# Shaping a nanobody interface against a DUF4326 domain

The site on this DUF4326 domain-containing protein posed a problem of mixed chemistry. Its loops and short stretch of strand placed aromatic rings among charged side chains and exposed backbone groups, so a binder had to cover nonpolar surface while leaving polar atoms with hydrogen-bond partners.

Target sequence: MKTRVVNLHVENYDIYIGRSRDGKDITNTRPTDKGWLGNPFTVKEYGRKGAIRKYKEVFYDKIEKDETFRYAVEQLKGKILGCFCKPKACHGDVIVEYLEE

Starting nanobody (VHH): QVKLQQSGGGLVQPGGSLRLSCAASESISDILLAGWYRQAPGNQRELVATIDIGRGTYYADSVKGRFTISRDNAKNTVYLQMNNLEPGDTAVYYCNLRRVIRGGGIESYWGQGTQVTVSS

This is the structural model for those sequences.
Amino acid sequence: MKTRVVNLHVENYDIYIGRSRDGKDITNTRPTDKGWLGNPFTVKEYGRKGAIRKYKEVFYDKIEKDETFRYAVEQLKGKILGCFCKPKACHGDVIVEYLEE
Amino acid sequence: QVKLQQSGGGLVQPGGSLRLSCAASESISDILLAGWYRQAPGNQRELVATIDIGRGTYYADSVKGRFTISRDNAKNTVYLQMNNLEPGDTAVYYCNLRRVIRGGGIESYWGQGTQVTVSS
């Protein structure tokens, strides 16, 4: 089954990929934390494309340098990732791109 | 372990109103998504309405403008206000709460169901 991102209002999902309630995200968490895949780059500040591009930079840097993060991300292959973004493009697309290459 | 107790269903005439309640045994302030689903005999369970932790909402087209979901974190309760009810709204209604747990996983809790019957 292919990994995909869905709108959590309308579809079932296995893993939440947004920021935690207290604002934690990919830059300040470990994979055991609730917000470990959250995007710190807002659409308001960077635009949609900019926020995704900056997320991609951080994500791939972490994949390269942090074995624990890389392993945890690999465990998401085939799972349904939930966020508020879809059908609009979002940082979840970066994760899916990595896992489905 | 969150337990959900539903109430407020029953028999109503077309055009009538009902308010469904879903009371949780624990605080719901950290619940990512709360929702109402319904299932008529012979059909799959279908989404009716959802409300997220930031109070953003979604409604199925068939109920939009007639139903309102809300959450009262102080009372640990999620509500579905149903107005202008139609015979097609007849179903068992289920509340669902979803909490994010460690690692981003999801725990899902379901209420026991309550029958709503709209007589013609």
């Amino acid at each position: 089954m292919k990994t995909r991102v869905v709108n959590l209002h309308v579809e079932n999902y296995d893993i939440y990929i947004g920021r935690s309630r207290d604002g934690k995200d990919i830059t300040n968490t470990r994979p055991t934390d609730k917000g470990w895949l959250g995007n710190p780059f807002t659409v308001k500040e960077y635009g949609r494309k900019g926020a995704i591009r900056k997320y991609k930079e951080v994500f791939y840097d972490k994949i390269e340098k942090d074995e624990t993060f890389r392993y945890a991300v690999e465990q998401l292959k085939g799972k349904i990732l939930g966020c508020f973004c879809k059908p609009k493009a979002c940082h979840g697309d970066v994760i899916v791109e990595y896992l489905e290459e | 372990q969150v337990k959900l107790q539903q109430s407020g269903g029953g028999l109503v005439q077309p055009g009538g109103s009902l308010r469904l309640s879903c009371a949780a045994s624990e605080s719901i302030s950290d619940i990512l998504l709360a929702g109402w689903y319904r299932q008529a005999p012979g059909n799959q369970r279908e989404l009716v309405a959802t409300i997220d932790i930031g109070r953003g909402t979604y409604y199925a087209d068939s109920v939009k403008g007639r139903f309102t979901i809300s959450r009262d974190n102080a009372k640990n309760t999620v509500y579905l206000q149903m107005n202008n009810l139609e015979p097609g709204d007849t179903a068992v209604y289920y509340c669902n709460l979803r909490r994010v747990i460690r690692g981003g996983g999801i725990e899902s809790y379901w209420g026991q169901g309550t029958q709503v019957t709209v007589s013609s």

All structures and outcomes were computed rather than measured, with each effect drawn from a comparison of predicted interfaces. Numbering runs sequentially along each chain, not by an antibody scheme. Every change was made in the binder, on the best design so far, called the parent sequence.

## Design 1: T57A and G104H

The predicted effect of T57A with G104H was much weaker binding. In the parent sequence, Thr57 had only grazed target His9, while Gly104 in CDR3 shared a backbone hydrogen bond with target Tyr16. The variant could not be placed reliably. Histidine may have crowded that close backbone approach, but the two changes were not separated.

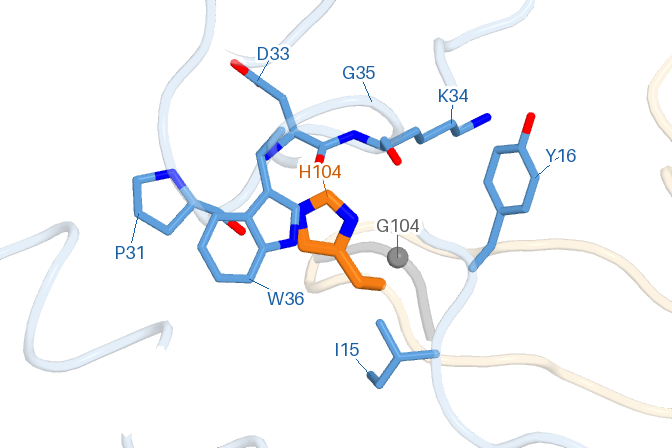
G104H laid onto the parent's pose near target Tyr16, Lys34 and Trp36, with the old side chain gray, the new one orange and target residues blue. In every panel, a dashed line is a polar contact in that particular model; the description keeps to bonds found in a majority of the models.

## Design 2: I106L

I106L in the binder weakened predicted binding. Both isoleucine and leucine at this CDR3 position rested against target Tyr13, so the contacts alone did not explain the loss. The two differ in where they branch, which may have altered the fit to the ring.

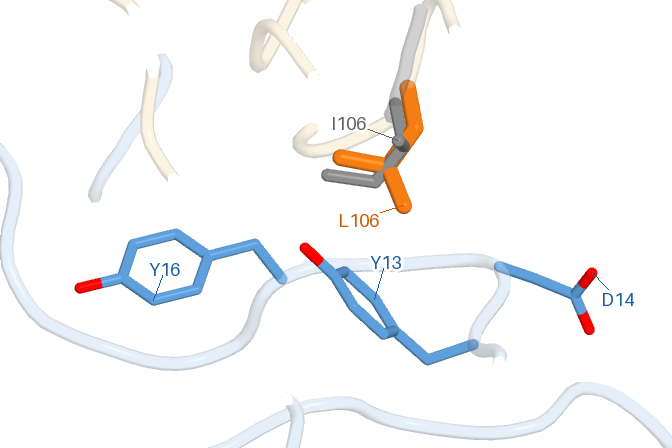
I106L beside target Tyr13, Asp14 and Tyr16.

## Design 3: L32M and R98V

The expectation for L32M with R98V was greatly weakened binding. Leu32 in CDR1 had lain against target Tyr16 and Phe84, and Arg98 in CDR3 had hydrogen-bonded to target Asn12. No dependable pose emerged. Either a more flexible chain against the rings or a short, nonpolar replacement for arginine could have been responsible.

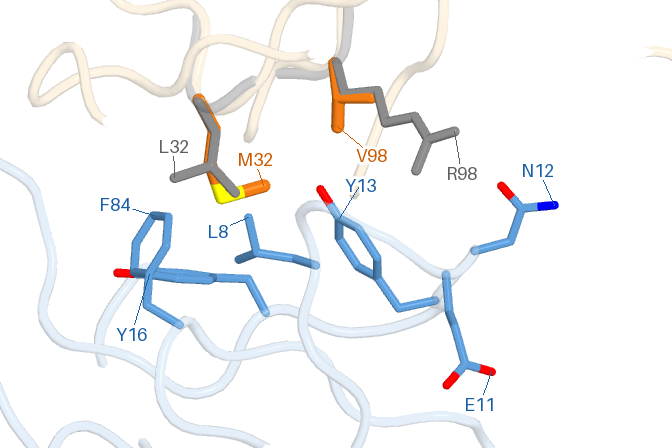
L32M and R98V laid onto the parent's pose near target Asn12, Tyr13, Tyr16 and Phe84.

## Design 4: L33W and G103E

The L33W and G103E variant was predicted to bind far worse. Leu33 in CDR1 had covered target Leu8 and His9, while the backbone of Gly103 in CDR3 hydrogen-bonded to target Thr32 and Trp36. The new placement was uncertain. Both changes added bulk at close contacts, and either might have obstructed them.

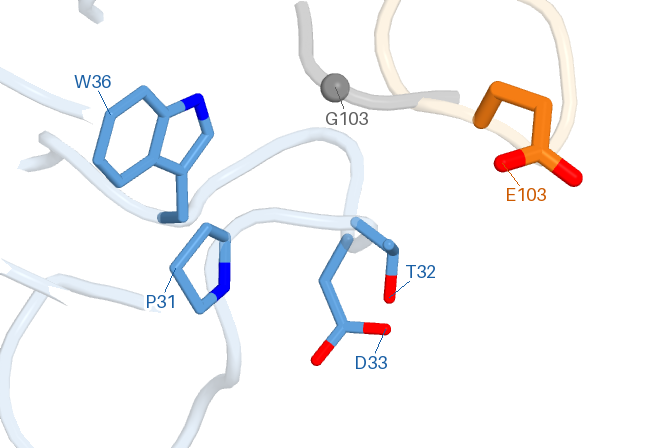
G103E laid onto the parent's pose near target Pro31, Thr32, Asp33 and Trp36.

## Design 5: I106F

Modelling estimated that I106F sharply diminished binding. Ile106 had leaned on target Tyr13, whereas the variant gave no trustworthy pose. Although aromatic rings can stack, phenylalanine was perhaps too large or rigid for this space.

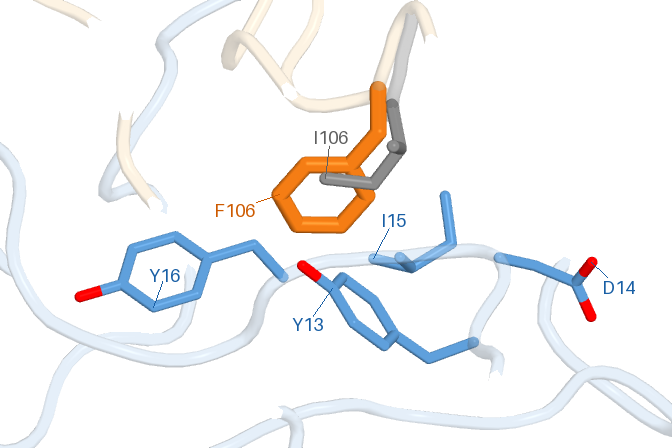
I106F laid onto the parent's pose beside target Tyr13, Asp14, Ile15 and Tyr16.

## Design 6: L33G

Introducing L33G lowered predicted binding steeply. It removed the side chain that had met target Leu8 and His9, and the complex was no longer well defined. Lost nonpolar contact, possibly with a looser CDR1 backbone, was the likely cause.

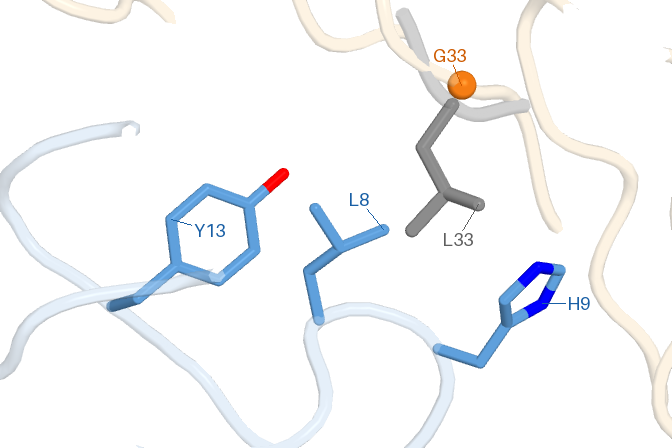
L33G laid onto the parent's pose near target Leu8, His9 and Tyr13.

## Design 7: Y58H

The computed effect of Y58H was weaker binding. Tyr58 in CDR2 had spanned target His9 and Val10, but the histidine's contacts could not be assigned with confidence. A smaller, more polar ring may have covered that patch less well.

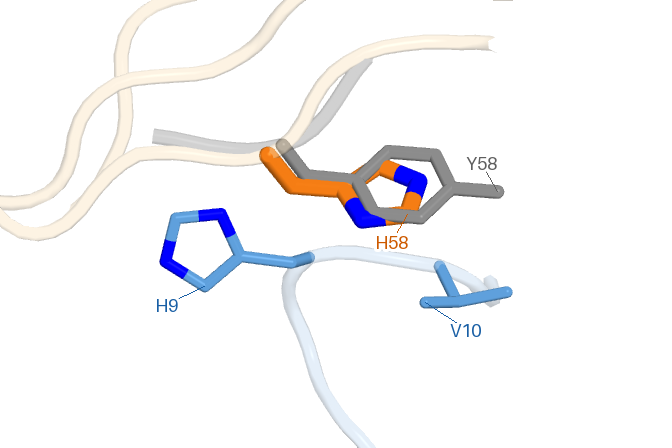
Y58H beside target His9 and Val10.

## Design 8: S29D and R102S

S29D and R102S in the binder strengthened predicted binding. Ser29 in CDR1 had hydrogen-bonded to target Arg21, which Asp29 only brushed. In CDR3, Arg102 had skimmed target Thr32, and Ser102 lightly touched both Thr32 and Lys34. The binder's framework Leu47 also gained contact with target Val10.

Both changes made the binder more negative near basic target residues, which may have outweighed the lost hydrogen bonds, though neither was tested alone. The pair entered the parent sequence.

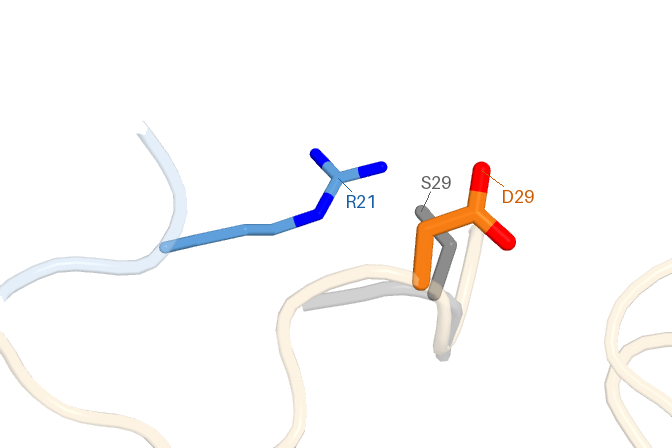
S29D beside target Arg21.

## Design 9: T57V and G104Y

T57V with G104Y was expected to weaken binding severely. Thr57 in CDR2 had made marginal contact with target His9, and Gly104 had paired with the backbone of target Tyr16. As in design 1, no reliable pose remained. Both results suggested little room at position 104, although Thr57 changed each time too.

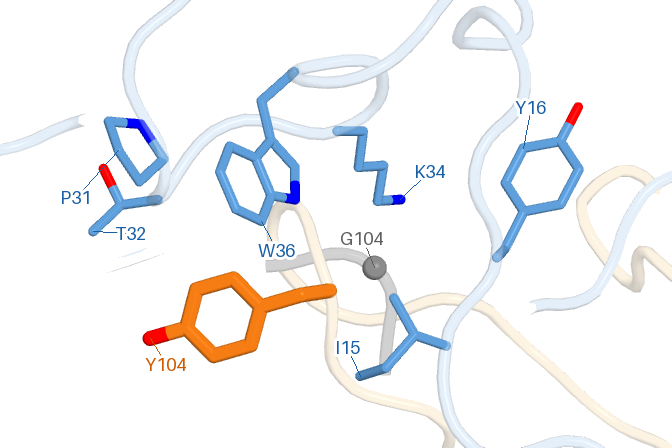
G104Y among target Ile15, Tyr16, Pro31, Lys34 and Trp36.

## Design 10: I106L

The I106L variant of the updated parent sequence was predicted to bind worse. Leucine again kept the contact with target Tyr13, but binder Leu47 lost its hold on target Val10. The repeated result suggested that shape mattered here as well as hydrophobicity.

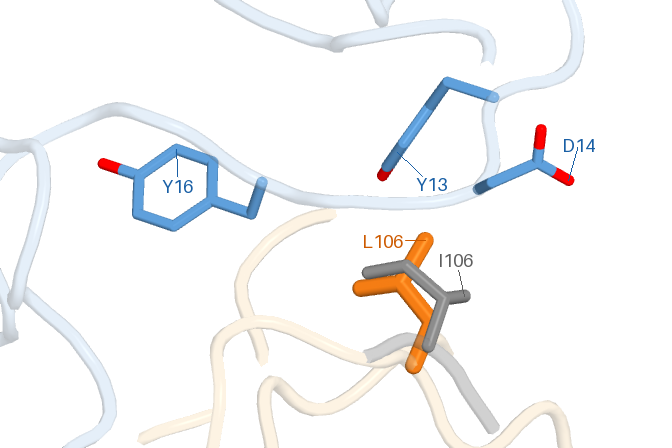
I106L near target Tyr13, Asp14 and Tyr16.

## Design 11: I106M

Modelling estimated that I106M left binding about the same. Methionine took over isoleucine's contact with target Tyr13, while binder Leu47 parted from target Val10. Its unbranched chain may have adapted where leucine and phenylalanine could not. The parent sequence kept Ile106.

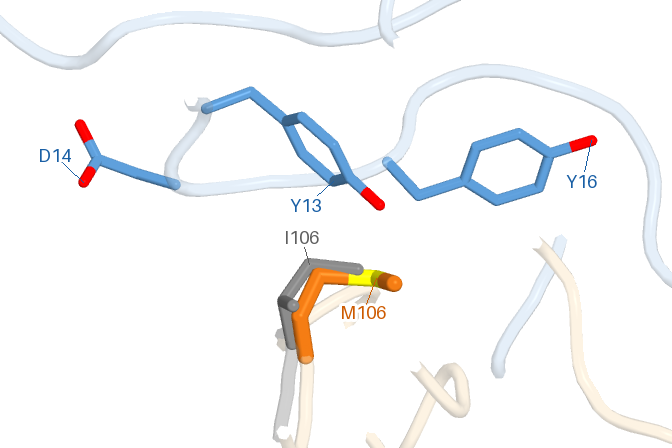
I106M near target Tyr13, Asp14 and Tyr16.

## Design 12: R98K

Introducing R98K raised predicted binding. Arg98 had hydrogen-bonded to target Asn12, whereas Lys98 settled against target Tyr13. Lysine preserved the positive charge, and its slimmer end may have fitted better beside the aromatic ring. The change was carried forward.

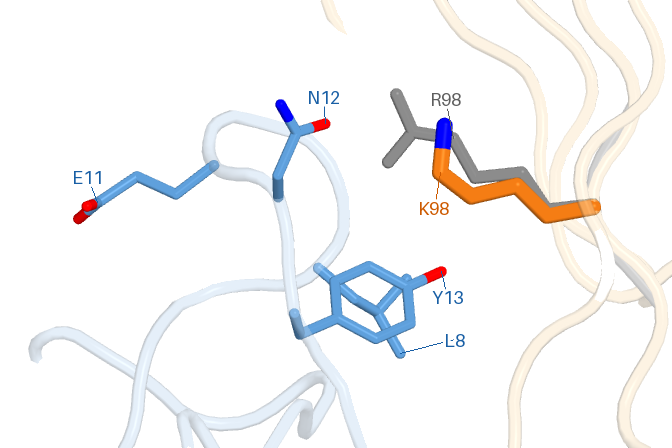
R98K among target Leu8, Glu11, Asn12 and Tyr13.

## Design 13: I53S and G105V

The predicted effect of I53S with G105V was stronger binding. Ile53 in CDR2 had rested on target Arg21, while Ser53 found no lasting partner. Val105 in CDR3, like the glycine before it, only grazed target Asp14 and Ile15.

The gains lay elsewhere, in hydrogen bonds to the target's backbone: binder Thr50 reached His9, binder Ser102 reached Thr32, and the main chain of binder Ile106 paired with Asp14. Valine may have steadied an extended CDR3 conformation, but its share was not isolated. Both changes joined the parent sequence.

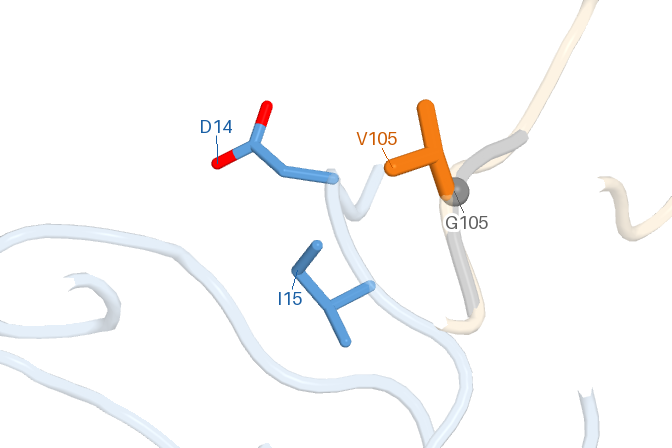
G105V beside target Asp14 and Ile15.

## Design 14: Y58L and V100T

Y58L and V100T in the binder weakened modelled binding. Leu58 retained target His9 but lost Val10, and Thr100 in CDR3 retained target Tyr16 but lost Lys34. Binder Leu47 also left Val10, and binder Thr50 lost its bond to the His9 backbone. New contacts from binder Leu32 to target Leu8 and from binder Val105 to target Ile15 apparently did not compensate.

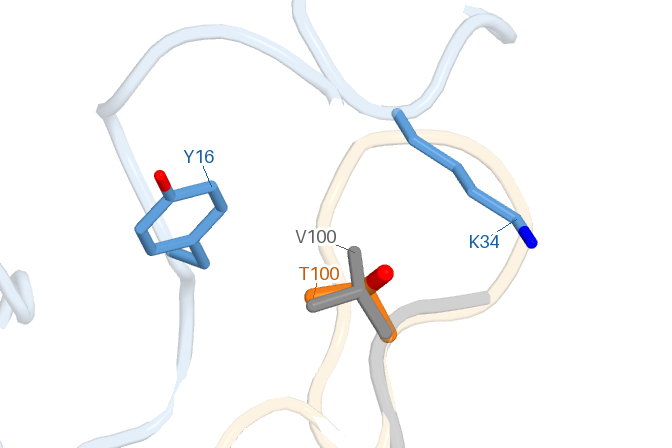
V100T beside target Tyr16 and Lys34.

## Design 15: L32I and V105I

The expectation for L32I with V105I was far weaker binding. Leu32 had by then touched target Tyr13, Tyr16 and Phe84, but Ile32 missed Tyr13. Position 105 stayed at the fringe of target Asp14 and Ile15. Poorer filling of the aromatic cluster was a plausible cause, although V105I could also have contributed.

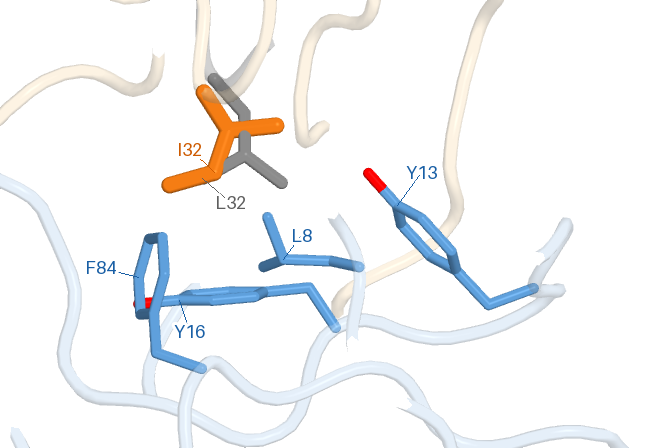
L32I among target Leu8, Tyr13, Tyr16 and Phe84.

## Design 16: L33Q

The L33Q variant was computed to bind much worse. Glutamine kept leucine's contact with target Leu8 and added hydrogen bonds to that residue's backbone and to target Tyr13. However, it no longer covered target His9, whose backbone also lost its bond to binder Thr50. The new bonds probably failed to repay those losses and the cost of burying an amide.

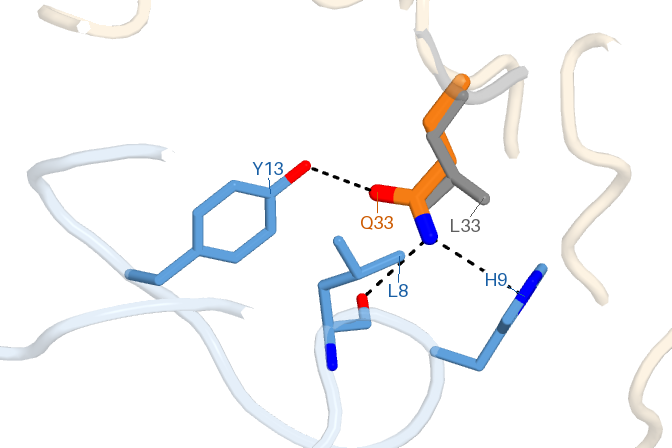
L33Q beside target Leu8, His9 and Tyr13.

## Design 17: G103T and I106E

Modelling estimated that G103T with I106E greatly diminished binding. Thr103 preserved glycine's hydrogen bonds to target Thr32 and Trp36 and added packing against Thr32. Glu106 stayed on target Tyr13 but lost both packing and backbone pairing with target Asp14. Binder Leu32, Leu47 and Val100 also lost target Tyr13, Val10 and Lys34, respectively. Repulsion between Glu106 and Asp14 was one possible cause, but the changes were not separated.

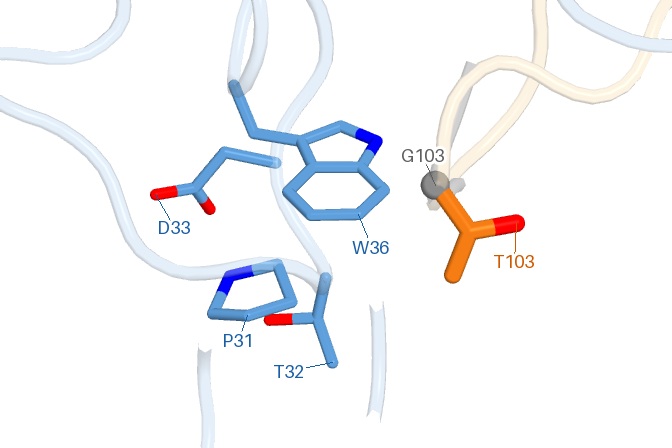
G103T near target Pro31, Thr32, Asp33 and Trp36.

## The resulting sequence and the target's preferences

Design 13 was the best overall, carrying S29D, I53S, R98K, R102S and G105V. Its interface was modelled with confidence, and it was predicted to bind far better than the starting nanobody.

Final sequence: QVKLQQSGGGLVQPGGSLRLSCAASESIDDILLAGWYRQAPGNQRELVATIDSGRGTYYADSVKGRFTISRDNAKNTVYLQMNNLEPGDTAVYYCNLKRVISGGVIESYWGQGTQVTVSS

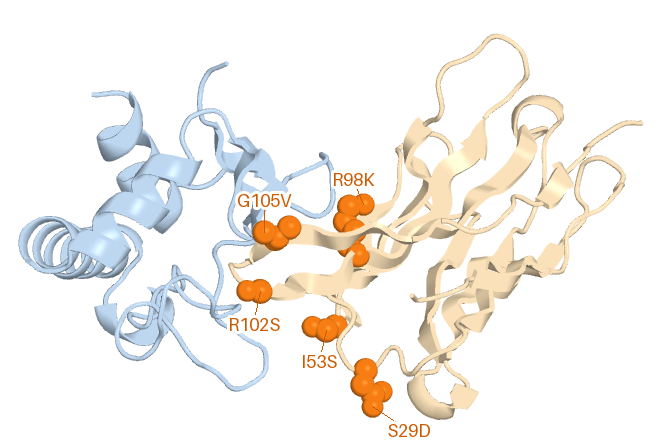
The whole final complex, with the target pale blue, the binder pale orange and side chains that differ from the start as orange spheres.

The predictions favored closely fitted nonpolar side chains on the binder: Leu32 against target Tyr13, Tyr16 and Phe84, Leu33 over Leu8 and His9, and Val100 against Tyr16 and Lys34. Around target His9 and Val10, they preferred tyrosine at binder position 58, accompanied by packing from Leu47 and hydrogen bonds from Thr50 and Asp52. Target Tyr13 was best served by lysine at position 98 and isoleucine at 106, where methionine was tolerated.

They also favored a CDR3 that hydrogen-bonded to the backbone of target Asp14, Tyr16 and Thr32, with Ser102, Gly103, Gly104 and Val105 leading into Ile106. A more negative binder surface near target Arg21 and Lys34 may have helped.

The single changes to avoid were glycine or glutamine at binder position 33, histidine at 58, and leucine or phenylalanine at 106. Paired changes argued less directly against enlarging Gly103 or Gly104, replacing Leu32, or placing an acidic side chain beside target Asp14.